Side-chain changes in a nanobody designed against PurS

The target was the bacterial phosphoribosylformylglycinamidine synthase subunit PurS: MARVVVDVMPKPEILDPQGQAVAKALPRLGFEGVTSVRQGKRFELEVDDAVDDATLAKIAETFLANPVIEDWVVRRVEP

The starting nanobody, numbered sequentially rather than by an antibody scheme, was: QVQLQESGGGLVQAGGSLRLSCAASGTFFSVGYVGWYRQAPGKERELVAGIKGDGSTNYADSVKGRFTISRDNAKNTVYLQMNSLKPEDTAVYYCAVLAGSSPDYRDTISYWGQGTQVTVSS

All structures and outcomes described here were predicted by a model, and real binding may differ.

1. The CDR3 substitutions A99V/S101Y/I109Q ranked worse than the starting design. Originally, the binder's A99 and I109 made backbone hydrogen bonds with V74 on a target strand, while S101 hydrogen-bonded to the target's D71 and W72. The candidate could not be placed reliably, and any of the substitutions might have disturbed this strand pairing.

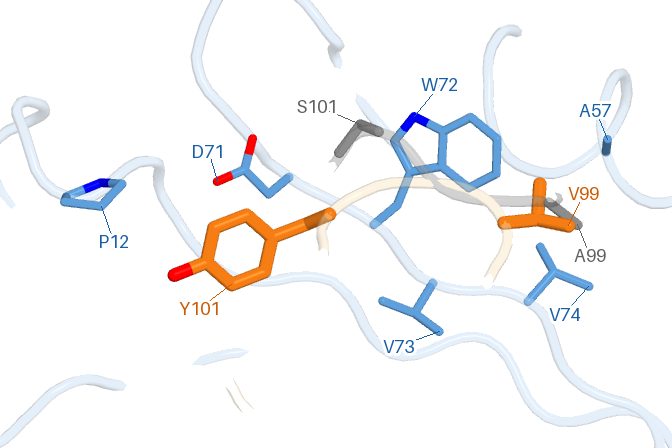
S101Y and A99V near target D71, W72 and V74, with old side chains in gray, new ones in orange and target residues in blue. Only one of the repeated predictions is pictured each time, with dashes for its possible hydrogen bonds; the text goes by what most predictions agree on, which may be fewer bonds.

2. F29L/A99S/S101F/I109V was predicted to impair binding. F29, in CDR1, had no consistent contact to lose, which pointed toward the CDR3 changes. Phenylalanine lacks the hydroxyl of S101, and valine offers less nonpolar surface than I109, but the binding mode was too uncertain to show what mattered.

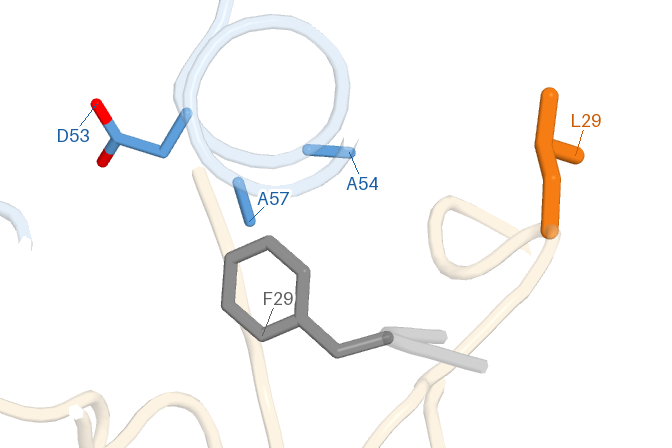
F29L, overlaid on the earlier pose, near target D53, A54 and A57.

3. With T27S/F29I in CDR1, the ranking was essentially unchanged, and the starting design remained the running best. T27 had only grazed A54 on the target helix, and neither new residue engaged the target consistently. The binder's V31 also lost contact with target E61, at no evident cost.

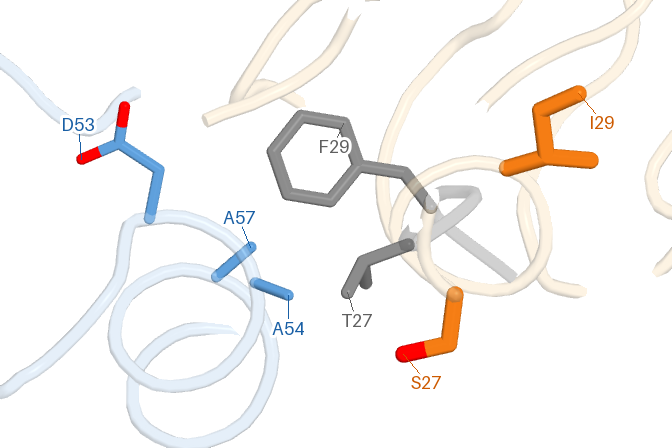
F29I and T27S near target D53, A54 and A57.

4. F29R/G32I/I109D ranked worse. The binder's G32 had brushed target W72, and I109 had rested against target D53, V74, R75 and R76. No dependable complex emerged. Aspartate might seem suited to the arginines, but it would also replace nonpolar bulk with a negative charge near D53, a possible reason for the decline.

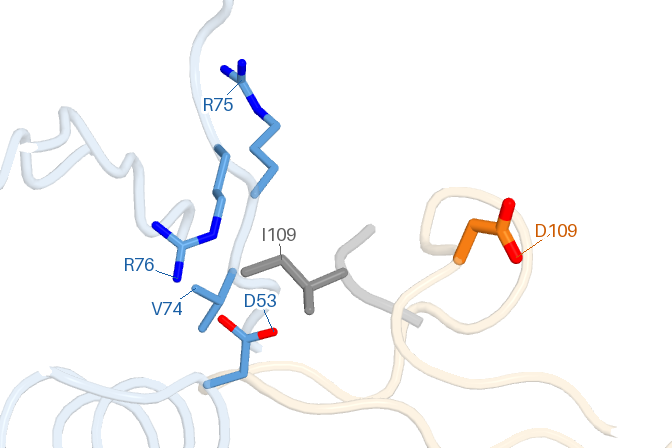
I109D, overlaid on the earlier pose, near target D53, V74, R75 and R76.

5. The CDR3 pair I109Q/Y111F was predicted to impair binding. Y111 had hydrogen-bonded to target D53, presumably through the hydroxyl that phenylalanine lacks, and glutamine made position 109 polar. Either loss could account for the model's failure to settle on a complex.

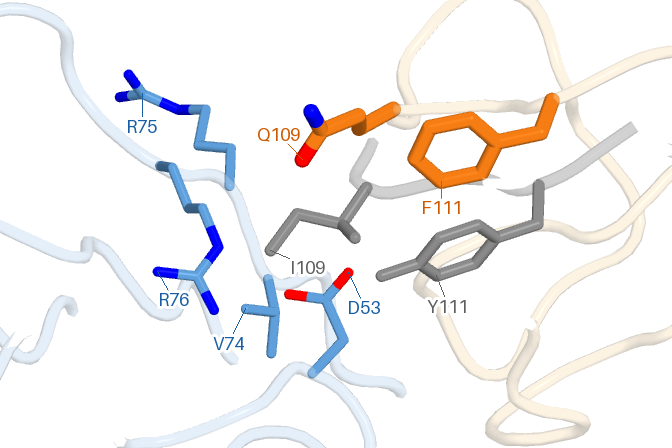
I109Q and Y111F near target D53, V74, R75 and R76.

6. For F29N/G100S, the ranking was worse. The binder's F29 had made no lasting contact, and G100 in CDR3 had only skimmed target W72 and V73. Such sparse contacts did not explain why the candidate's placement became unreliable.

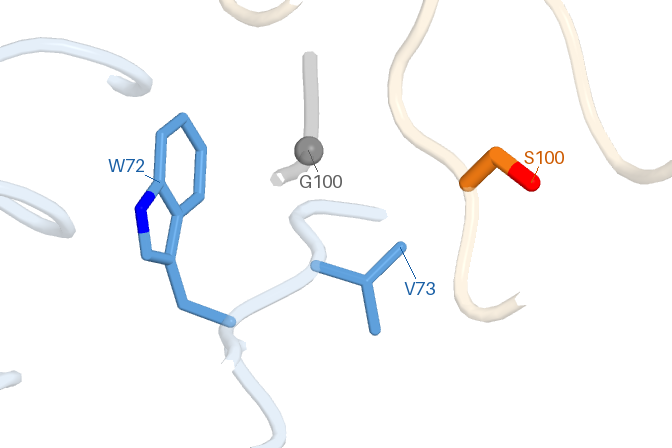
G100S, overlaid on the earlier pose, near target W72 and V73.

7. T108R/I109V, in CDR3, ranked worse. T108 had lain against target V73, beside the broad contact made by I109. The new arrangement was uncertain, but a long, charged arginine may have suited that valine poorly, or shortening residue 109 may have loosened the fit.

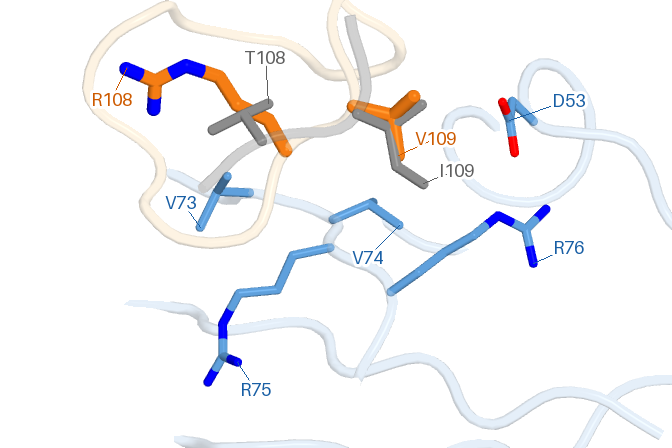
I109V and T108R, overlaid on the earlier pose, near target V73, V74 and R75.

8. A99Y/G100S, in CDR3, ranked better and became the running best. Like the alanine, Y99 hydrogen-bonded through its backbone to target V74, but it also reached D53, A54 and A57 on the target helix. S100 settled against target V73. The binder's Y105 gained contact with target D71 and V73, while T108 moved off V73. Because G100S had also appeared in candidate 6, the tyrosine's reach was a plausible source of the gain, although it was not tested alone.

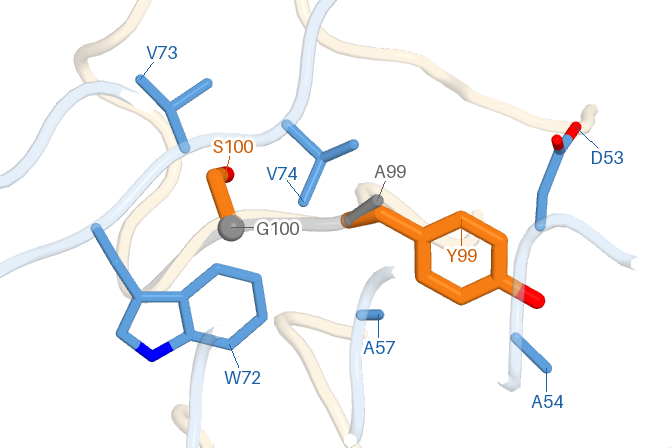
A99Y and G100S near target D53, A54, A57, V73 and V74.

9. S30N/Y105F/T108I/I109Y was predicted to impair binding relative to the new running best. S30 had been marginal, but Y105, T108 and I109 all lined the target strand, with T108 hydrogen-bonded to the backbone of V74. Removing hydroxyls at 105 and 108 while enlarging 109 may have upset that fit, and no credible complex was obtained.

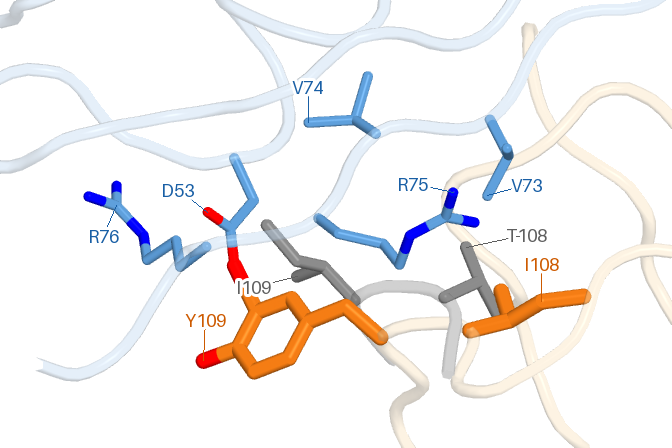
I109Y and T108I near target V73, V74, R75 and R76.

10. Y99L/S102T/D104R, all in CDR3, was predicted to improve binding and was carried forward. L99 kept the backbone bond and lay against target D53, A57 and V74. Positions 102 and 104 had been disengaged; now T102 met target D71, while R104 formed a salt bridge with D71 and touched P12 in a target loop. The binder's S100 and R106 gained hydrogen bonds to target W72 and R75, respectively, although S101 and Y105 lost some contact with D71, and I109 left D53. Exchanging a negative charge for a positive one near D71 probably helped.

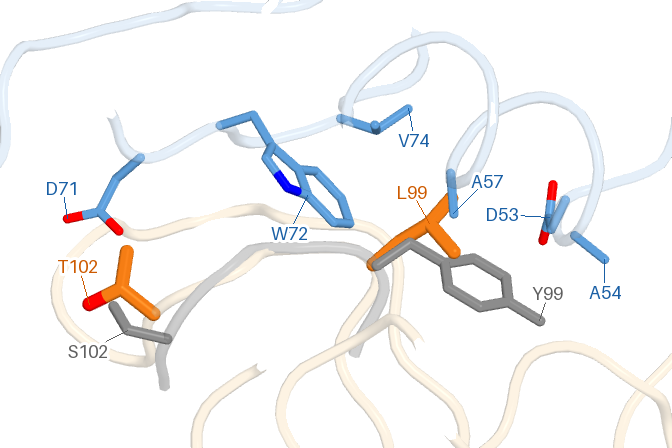
Y99L and S102T near target D53, A57, D71 and V74.

11. D54S/S100N ranked far worse. The binder's D54, in CDR2, had only approached target K11, whereas S100 had hydrogen-bonded to the backbone of target W72 and leaned on V73. With no reliable placement to inspect, a poor fit of the larger asparagine against the strand could only be suspected.

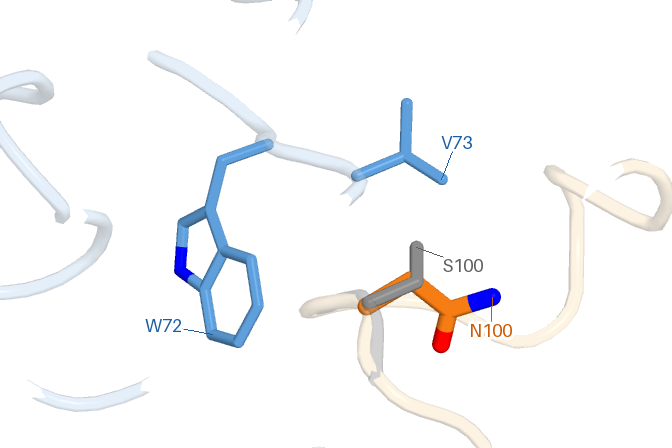
S100N near target W72 and V73.

12. F28V/S100M/D107W was predicted to impair binding severely. F28, in CDR1, had covered target A54, and D107, in CDR3, had sat at the fringe of target R75. Methionine could not reproduce the hydroxyl of S100, and tryptophan added considerable bulk. The complex was poorly defined, leaving these effects unresolved.

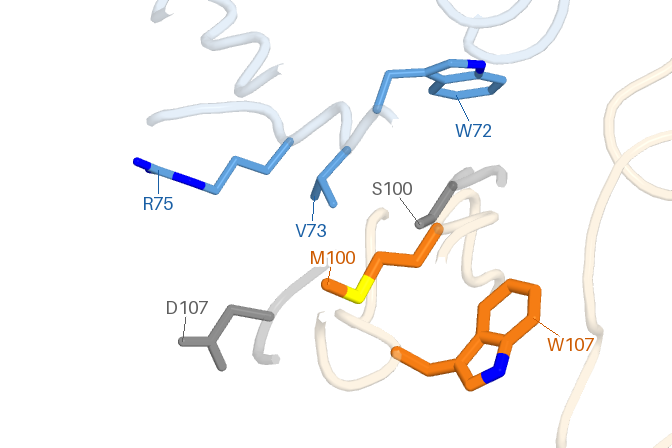
S100M and D107W near target W72, V73 and R75.

13. The candidate V31I/G32I/R104M/I109M ranked worse. In CDR1, I31 retained the valine's contacts with target A57, E61 and W72, and I32 pressed against W72. M104 still touched target P12 but could not form the salt bridge with D71, and M109 lost both the backbone bond and the packing with target V74. The binder's L99 left target A57, and R106 lost its bond to target R75. These losses apparently outweighed a new salt bridge between binder D107 and R75.

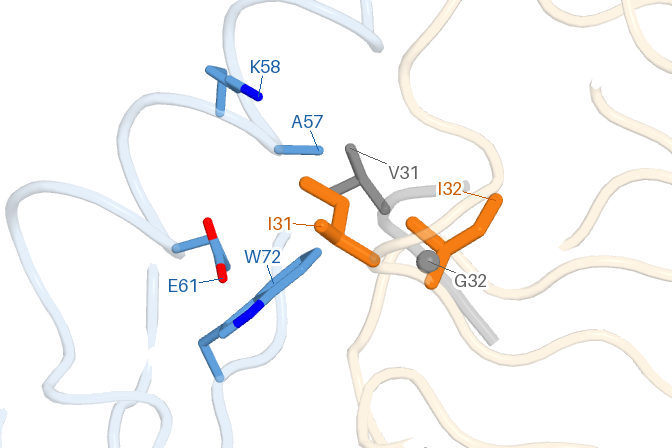
V31I and G32I near target A57, E61 and W72.

14. T27S/F28I/S100N ranked far worse. S27 lost the threonine's faint contact with target A54, which I28 still touched. N100 stayed against target V73 but lacked the serine's hydrogen bond to the W72 backbone. The binder's V31 and R106 also lost contacts, while Y105 and D107 gained some. Together with candidates 11 and 12, this suggested that serine fitted position 100 better than longer side chains did.

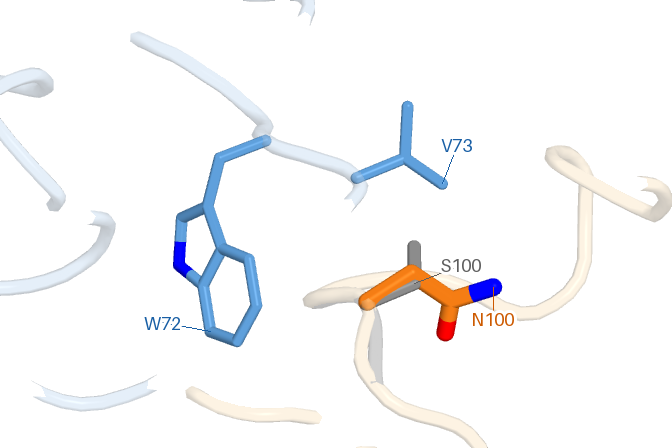
S100N beside target W72 and V73.

15. Predicted binding was impaired by F28D/D54W/D107E. The binder's W54 reached target E61, and E107 lay along target R75, but D28 gave up the phenylalanine's contact with target A54. Aspartate is a poor partner for a methyl group next to the acidic target D53. The hydrogen bonds from binder S100 and R106 also disappeared, as did the contact of V31 with target W72, so the added packing seemed insufficient compensation.

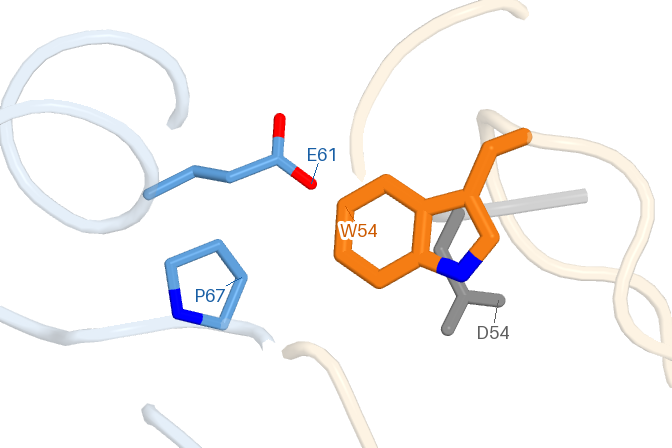
D54W near target E61 and P67, with the old binder overlaid on the new pose.

16. L99W/S101F, in CDR3, ranked far worse and yielded no trustworthy complex. L99 had bridged the target's helix and strand, and S101 had hydrogen-bonded to target D71 and W72. Since position 99 had accepted tyrosine, replacing S101 was the likelier cause, though tryptophan may also have been too large.

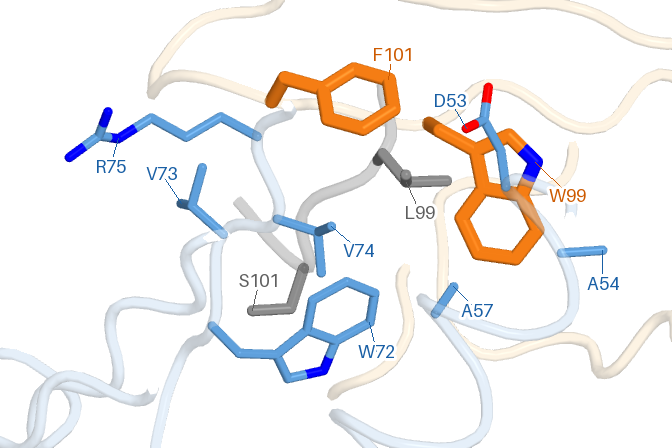
L99W and S101F near target D53, A57, W72 and V74.

17. S101M/Y105E was predicted to impair binding greatly. Methionine removed the hydroxyl of S101, and glutamate replaced a CDR3 ring that had rested on the target's nonpolar M9 and V73. Placement was again uncertain. The added negative charge may also have been unfavorable near target D71.

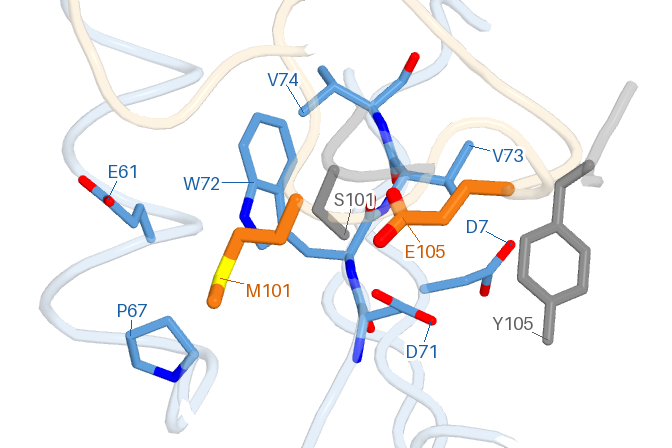
S101M and Y105E, overlaid on the earlier pose, near target D71, W72 and V73.

18. V34T/G53S/D107N/T108A ranked better and became the running best. The binder's S53, in CDR2, hydrogen-bonded to target E61, where glycine had made no lasting contact. T34 stayed off the interface, N107 remained peripheral, and A108 lost the threonine's bond to the backbone of target V74. The binder's V31, L99 and R106 each lost a contact, and its K52 moved close to the like-charged target K11. The bond to E61 was the clearest gain, but the contacts only partly explained the result.

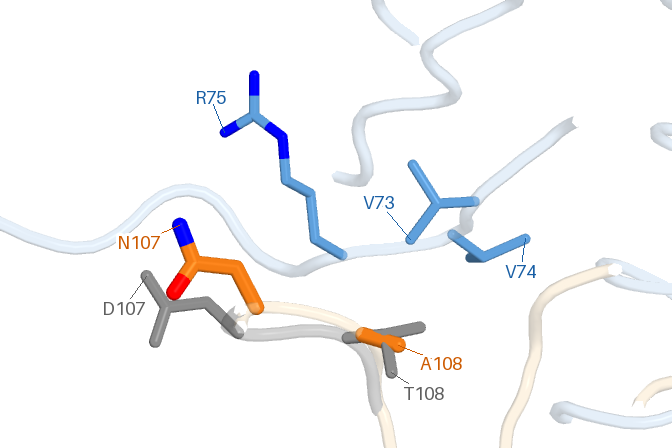
T108A and D107N near target V73, V74 and R75.

Candidate 18 was the best overall and ranked far better than the starting design, although its interface was predicted with only moderate confidence. It carried V34T/G53S/A99L/G100S/S102T/D104R/D107N/T108A, giving the sequence: QVQLQESGGGLVQAGGSLRLSCAASGTFFSVGYTGWYRQAPGKERELVAGIKSDGSTNYADSVKGRFTISRDNAKNTVYLQMNSLKPEDTAVYYCAVLLSSTPRYRNAISYWGQGTQVTVSS

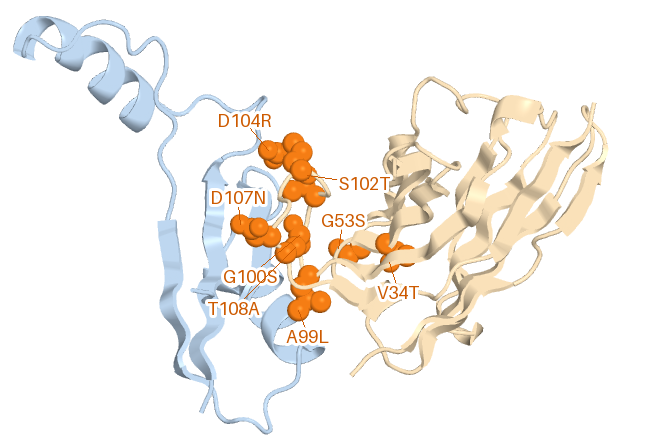
The final complex, with the target in pale blue, the binder in pale orange and side chains that differ from the start as orange spheres.

Taken together, the predictions favored a CDR3 paired with the target strand from D71 to R76, with backbone bonds from binder positions 99 and 109 to V74 and from 101 to W72. The preferred binder side chains were leucine or tyrosine at 99, reaching the helix; small, hydrogen-bonding serines at 100 and 101; and isoleucine at 109. Arginine at 104 complemented target D71, and tyrosine at 105 covered target V73. Along the target helix, the favored design placed F28 against A54, V31 against A57, and the hydroxyl-bearing S53 and Y111 at E61 and D53, respectively.

The predictions argued against side chains larger than serine at binder positions 100 and 101, replacement of I109, and acidic residues at 28 or 105. Because every candidate combined substitutions, these preferences remained inferences rather than effects established for single residues.